The target is endolysin, with this sequence: MSKSLKYGSGIVCGIAAIITLVQYQHPEIRTNQAGLEIIGNAEGCRRDPYKCPADVITVGIGSTEFGGEKIDPNRIYSDKEIAERWAKDLKIAESCVNRHFNGKDMNDNQFSGMTSAVFNMGCYNMRFYRNKQGQYVQTTIHKLAVNKQFEEMCHRLPDFIRASGKVLNGLVIRREKEKALCLTGLVAR

The starting design is an 86-residue minibinder: VLDEERFKDFIRFILKTYGMDDSDEAVNEIYDLLAKNPKYSEAFSDDQIYDLAAMILDILDVYPNITLRKIKEMSLEEIFRLYARI

Predicted complex (target, then binder):
Amino acid sequence: MSKSLKYGSGIVCGIAAIITLVQYQHPEIRTNQAGLEIIGNAEGCRRDPYKCPADVITVGIGSTEFGGEKIDPNRIYSDKEIAERWAKDLKIAESCVNRHFNGKDMNDNQFSGMTSAVFNMGCYNMRFYRNKQGQYVQTTIHKLAVNKQFEEMCHRLPDFIRASGKVLNGLVIRREKEKALCLTGLVAR
Amino acid sequence: VLDEERFKDFIRFILKTYGMDDSDEAVNEIYDLLAKNPKYSEAFSDDQIYDLAAMILDILDVYPNITLRKIKEMSLEEIFRLYARI
Repeated sequence: MSKSLKYGSGIVCGIAAIITLVQYQHPEIRTNQAGLEIIGNAEGCRRDPYKCPADVITVGIGSTEFGGEKIDPNRIYSDKEIAERWAKDLKIAESCVNRHFNGKDMNDNQFSGMTSAVFNMGCYNMRFYRNKQGQYVQTTIHKLAVNKQFEEMCHRLPDFIRASGKVLNGLVIRREKEKALCLTGLVAR
Repeated sequence: VLDEERFKDFIRFILKTYGMDDSDEAVNEIYDLLAKNPKYSEAFSDDQIYDLAAMILDILDVYPNITLRKIKEMSLEEIFRLYARI
């Protein structure tokens, strides 16, 4: 019997419950339910703070201090507190999509898929890479979004599958879900 | 730990992209703020510091009345709240 069974009831939060709180309390969040499900299921939800692989204190749904909200490592966070943190983190990711990817011209499925990718990868990683000559240049997905070629943009989401130089299967799966969401509704007129 | 040369190259690239002063003095001022100030350098991962640099430059690009000196006076919460309104 593992130690996680001994402590599991107070550590994990339900993604569906947090989505409901965010949608009710923060109607300004444009990311739709399908997008929120992709983010929540991929990031997971913990009420107790922990260290992510990058040694950064994390709580809730992939939330760090990078939104300006401190994390007390000795607390168990409520669903309401986790929903409030997630909404702030989502607004930062949505601002990136709007500012740099022409998000206001996207449909909701395109916007939600892109927001999930930005939430995961960070804004700068979605916009730029360092080429073989050591120079920073735009990513293909950023160029396509700037030119409002959003269908072609959606097909580039699978480009973002590496962490620390390695392909991660969890990123491959997540990018394919985001691409499928991003393309939803484009087949029909 | 941030690679100083690469991070300064990044800062300069964003400054150029926005048509801002990309002199060594301008680059070094932003570098010193983010890489040498424990408020930022001890709180965040390297990738988060890159994002923060780009976010600060977005704020300066969008709001011509906001200077880097003003940014230095703002809390992290204020900076992120301002960014979220772009």

Every structure and outcome here is a computer prediction, with nothing measured in a lab.

Problem: The first round makes the change Y18T in helix 1 of the binder, where Y18 hydrogen bonds to the target's R127. How does it compare with the starting design?

Solution: It is expected to hurt. T18 has no lasting contact with the target, and a short, branched side chain may also suit this helix less well than a long one. The starting design remains the template, the best design so far and the base for the next change.

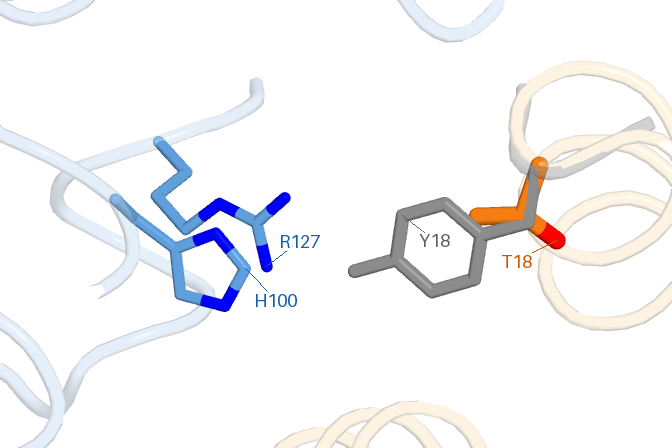
Y18T is shown with the old side chain in gray, the new one in orange and the target's H100 and R127 in blue. Dashes in these pictures mark polar contacts in a single prediction; the text goes by what most predictions agree on, which may be fewer bonds.

Problem: The binder's A43, in helix 3, has no consistent contact with the target. What does A43V do?

Solution: This change is expected to help, and V43 joins the template. Valine rests against the target's E65, probably because its extra methyl groups reach a surface that alanine cannot. Even a charged residue like glutamate has a carbon stem to pack against.

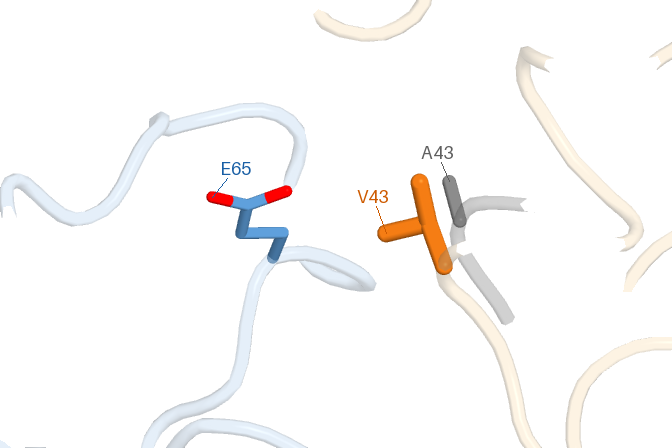
A43V is shown beside the target's E65.

Problem: This round pairs A54L with I86M. The binder's A54, in helix 4, has no regular partner on the target, while I86, in the terminal loop, lies against the target's R99. How does the pair fare?

Solution: Together they are expected to help, and both are carried forward. L54 nestles against the target's Y124 and F128, while M86 only grazes R99. Elsewhere, binder Y50 gains packing with target Y136, binder D9 loses its salt bridge to target R130, and binder D51 stops packing against target Y124. Leucine against aromatic rings is a tempting explanation, but the credit cannot be assigned to either change alone.

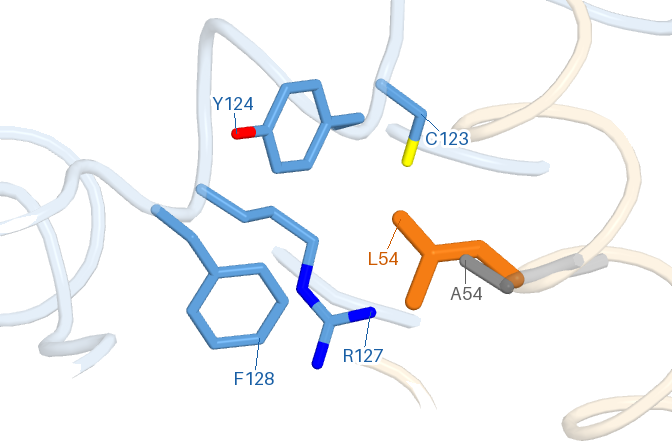
A54L is shown with the target's C123, Y124, R127 and F128.

Problem: M86, at the binder's tail, just brushes the target's R99. What happens with M86Y?

Solution: It is expected to hurt badly, so M86 stays. The binder can no longer be placed on the target with confidence, which leaves no reliable contacts to explain the result.

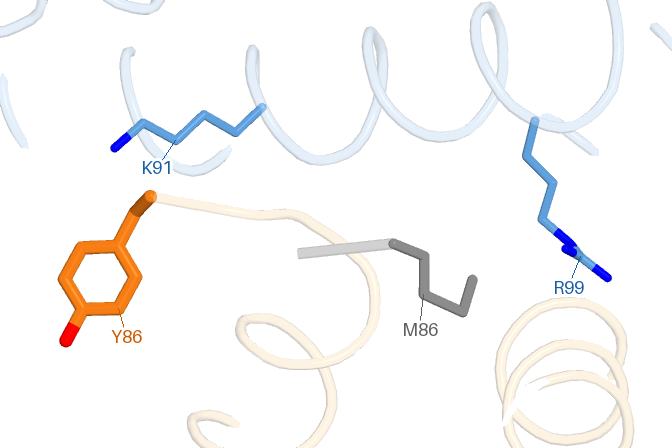
M86Y is laid onto the template's pose, with the target's K91 and R99.

Problem: F10L and L54I come together. In the binder, F10 of helix 1 touches the target's Y124, F128 and Y136, and L54 of helix 4 shares Y124 and F128. What is the effect?

Solution: The pair is expected to hurt a great deal and is dropped. The binder shifts on the target, with L10 keeping only Y136 and I54 only Y124. Binder Y50 also loses its hydrogen bond to target Y136. The aromatic patch seems less well covered, though either change could be responsible.

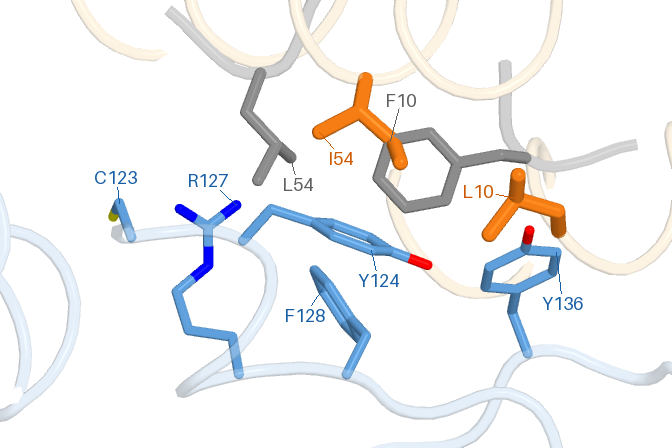
L54I and F10L are shown with the target's C123, Y124, R127, F128 and Y136.

Problem: This round combines F10Y with V43A. The binder's F10 sits against the target's Y124, F128 and Y136, and its V43 against the target's E65. What follows?

Solution: These changes are also expected to hurt severely, and the template stands. Neither Y10 nor A43 keeps a stable contact. Binder D47 loses a hydrogen bond to target N125, and binder Y50 its packing with target Y136. A hydroxyl may be hard to fit into the aromatic cluster, but the round also undoes the favorable A43V, so tyrosine cannot take all the blame.

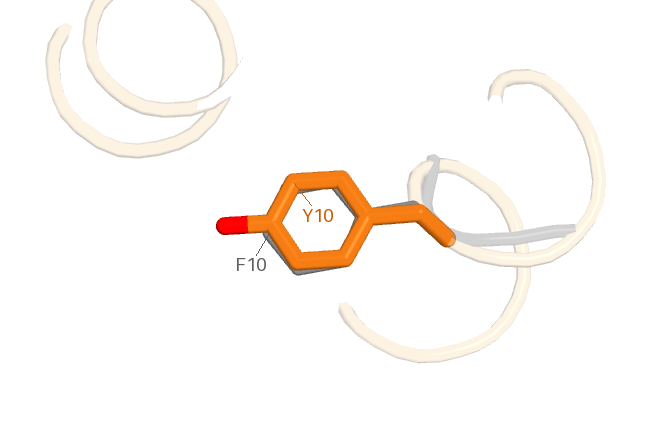
F10Y is shown with the old binder laid onto the new pose and no target residue near enough to draw.

Problem: In the current template, the binder's Y18 only skims the target's H100 and R127. What does Y18K do?

Solution: It is expected to make little difference, and Y18 stays. K18 finds no steady partner, but by now there is little contact to lose. Lysine also favors helices more than threonine does, which may be part of why it fares differently from Y18T.

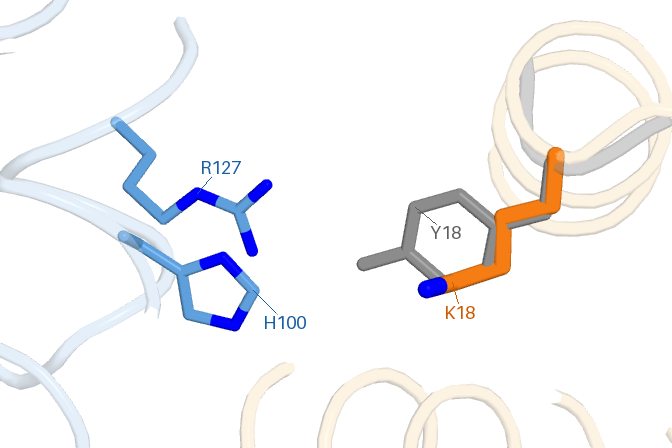
Y18K is shown with the target's H100 and R127.

Problem: The binder's E77, in helix 6, leans on the target's G68 and lies near E69, another negative charge. How does E77D fare?

Solution: No real effect is expected, so the template keeps E77. D77 gives up the G68 contact and forms a salt bridge with the target's K88, while staying close to E69. The gain and loss may cancel.

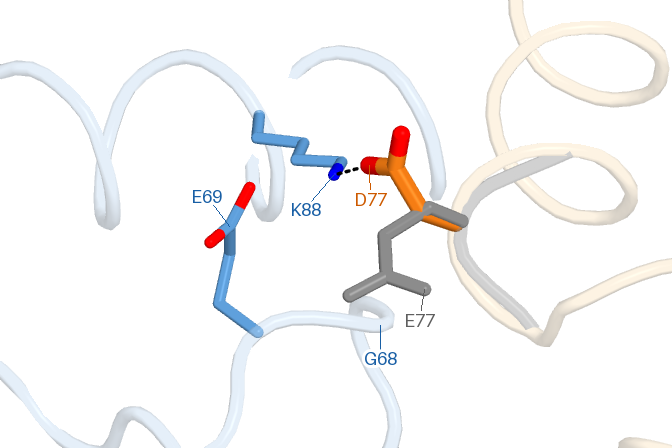
E77D is shown with the target's G68, E69 and K88.

Problem: F80, also in the binder's helix 6, lies across the target's F66, G67, G68 and I92. What comes of F80Y?

Solution: The change is expected to be neutral and is not kept. Y80 has the same neighbors and adds a hydrogen bond to the backbone of the target's F66. That bond may do no more than repay the cost of taking the hydroxyl out of water.

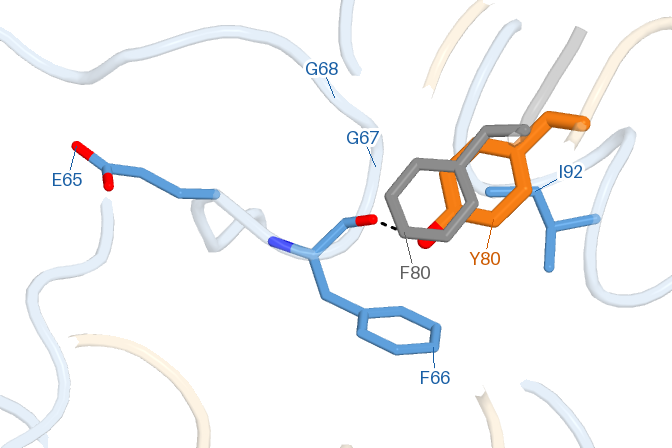
F80Y is shown with the target's E65, F66, G67, G68 and I92.

Problem: The binder's L54 rests on the rings of the target's Y124 and F128. What does L54T do?

Solution: It is expected neither to help nor to hurt, and L54 remains. T54 makes only glancing contact with the target's R127, but binder D51 gains packing with target C123, and binder Y83 a backbone hydrogen bond to target S95. These may compensate, or the leucine's packing may matter less than it appears to.

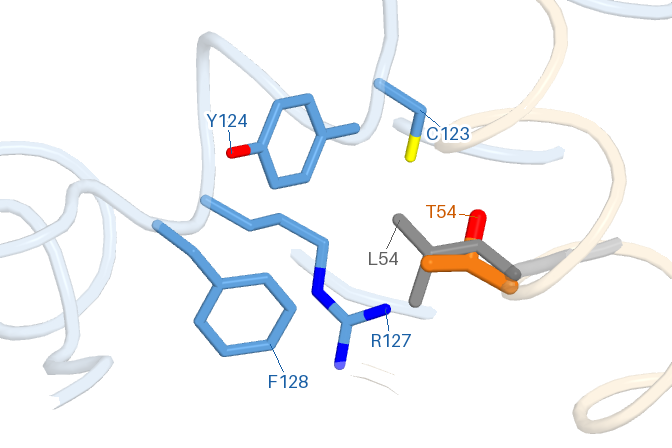
L54T is shown with the target's C123, Y124, R127 and F128.

Problem: A84, in the binder's helix 6, makes a backbone hydrogen bond to the target's S95. What about A84N?

Solution: Little change is expected, so A84 stays. N84 hydrogen bonds to S95 and touches the target's K91, while binder Y83 comes away from target I92. This looks like an even trade.

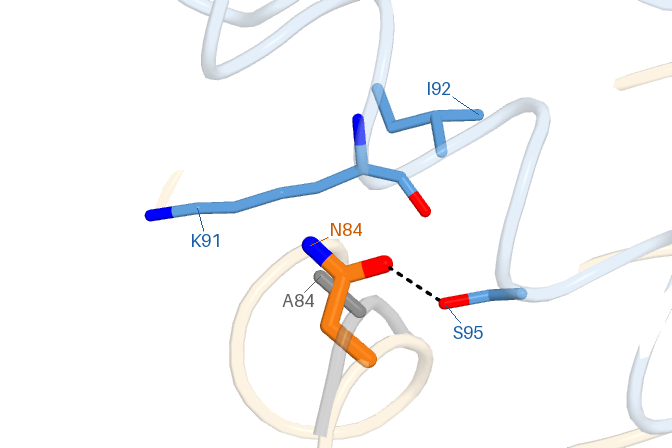
A84N is shown with the target's K91, I92 and S95.

Problem: The binder's F80 covers the target's F66, G67, G68 and I92. How does F80T fare?

Solution: It is expected to help, and T80 enters the template. Threonine packs against G67 and I92 and hydrogen bonds to the G67 backbone. Binder L76 now reaches target F66 and G68, and binder Y83 gains a backbone hydrogen bond to target S95. Since tyrosine also adds a hydrogen bond here without benefit, the likelier reason is size: a smaller residue may let helix 6 settle closer.

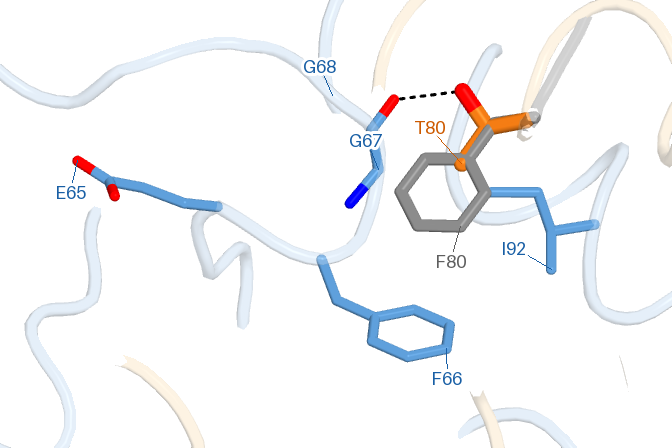
F80T is shown with the target's E65, F66, G67, G68 and I92.

Problem: D47, in the binder's helix 4, hydrogen bonds to the target's N125. What is the effect of D47Y?

Solution: The design is expected to do about as well as before, and D47 is retained. Y47 lies against the target's Y124 and N125, so new packing probably stands in for the lost hydrogen bond.

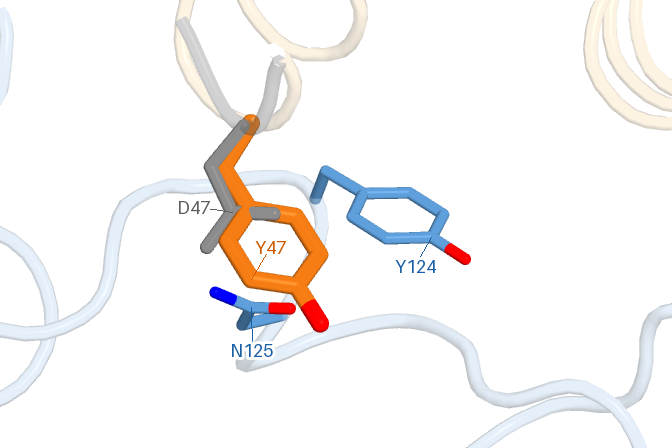
D47Y is shown with the target's Y124 and N125.

Problem: In this template, the binder's M86 packs against the target's R99. What happens with M86F?

Solution: It is expected to leave things much as they are, so M86 stays. F86 touches the target's S95 and R99 and makes a backbone hydrogen bond to its K104. Perhaps offsetting this, packing is lost between binder D58 and target R99, and between binder A84 and target K91. A ring can evidently fit, which hints that the hydroxyl is the trouble in M86Y, although the templates differ.

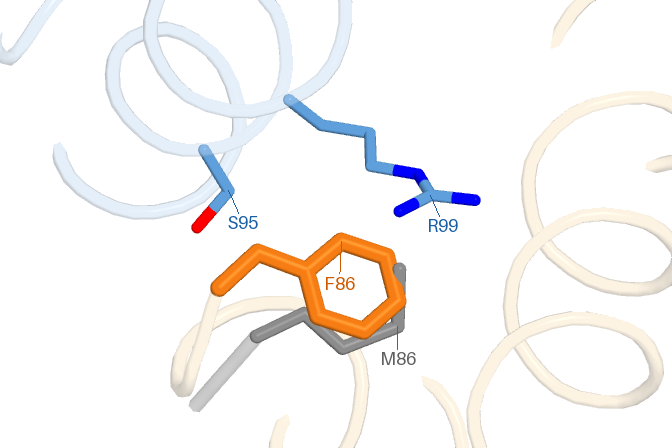
M86F is shown with the target's S95 and R99.

Problem: This round pairs R6N with L52A. The binder's R6, in helix 1, lies against the target's similarly charged R130 and makes a backbone hydrogen bond to its Y136. Binder L52, in helix 4, touches target F66. What do they do together?

Solution: The net effect is expected to be negligible, and neither is kept. N6 preserves the old contacts and replaces the charge repulsion with a hydrogen bond to R130, while A52 hardly reaches F66. Binder T80 gains a hydrogen bond to target K88, and binder F44 loses its packing with target E65. One change may offset the other, or both may be neutral.

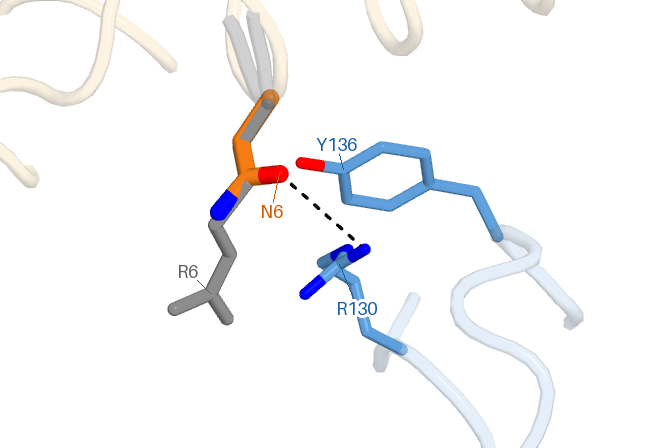
R6N is shown with the target's R130 and Y136.

Problem: The binder's L52 sits against the target's F66. What does L52I do?

Solution: It is expected to have little effect, and L52 stays. I52 still meets F66, suggesting that a similar nonpolar side chain serves equally well.

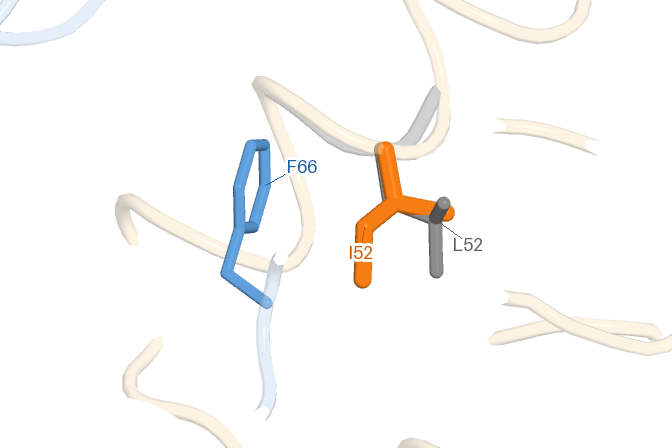
L52I is shown beside the target's F66.

Problem: L52P changes the same helix 4 leucine next to the target's F66. How does it fare?

Solution: This change is expected to hurt greatly and is discarded. No dependable placement of the binder emerges, so there are no contacts to read. Proline lacks the backbone NH that a helix needs, and probably distorts helix 4, which carries much of the interface.

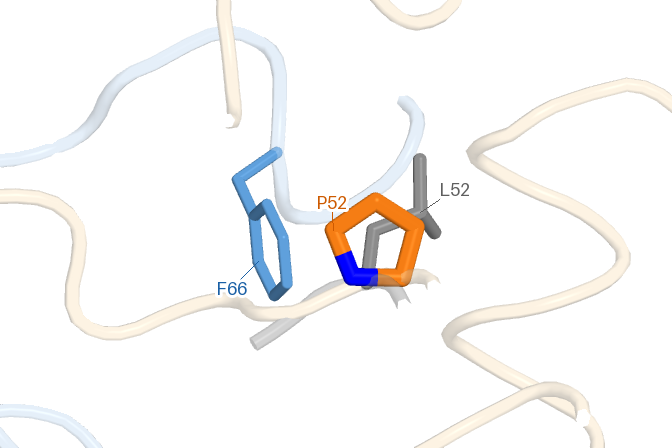
L52P is laid onto the template's pose, with the target's F66.

Problem: D9, in the binder's helix 1, makes only faint contact with the target's Y136. What comes of D9Y?

Solution: It is expected to be neutral, so D9 remains. Y9 packs against Y136, but that target residue loses its backbone hydrogen bond with binder R6 and its packing with binder Y50. The new ring seems to displace about as much as it adds.

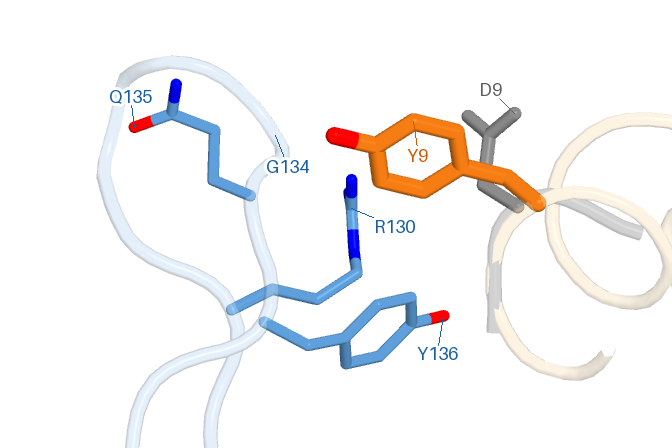
D9Y is shown with the target's R130, G134, Q135 and Y136.

The best design carries A43V, A54L, F80T and I86M. It is predicted to be far better than the start, with a confidently modelled interface.

Its sequence is: VLDEERFKDFIRFILKTYGMDDSDEAVNEIYDLLAKNPKYSEVFSDDQIYDLALMILDILDVYPNITLRKIKEMSLEEITRLYARM

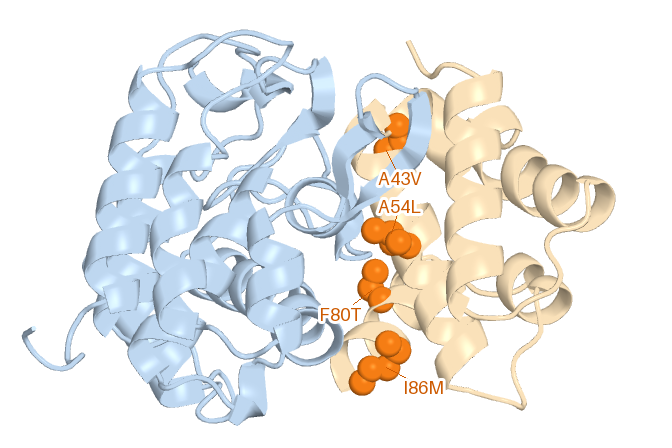
The final complex is shown with the target in pale blue, the binder in pale orange and the side chains that differ from the start as orange spheres.

The predictions favor a binder that covers two aromatic sites on this target. At the target's Y124, F128 and Y136, the binder supplies F10, F13, I14, Y50 and L54. Phenylalanine is the safest choice at position 10: both rounds that replace it fare much worse, though each includes a second change. Position 54 accepts threonine as well as leucine.

Around the target's F66, the modelled interface rests on the binder's F44, Q48, D51, L52, M55 and L76, with D51 also hydrogen bonding to the target's backbone at C123 and Y124. Of these, only position 52 is varied, and it appears to need mainly a residue that keeps the helix intact. The clearest gains lie nearby, with valine at binder position 43 against target E65, and a small, polar threonine at position 80 against target G67.

Binder positions 9, 47, 77 and 84 tolerate the alternatives tried, exchanging contacts without predicted gain, and position 86 takes methionine or phenylalanine. The predictions argue against threonine at 18, tyrosine at 86 and proline at 52, within helix 4.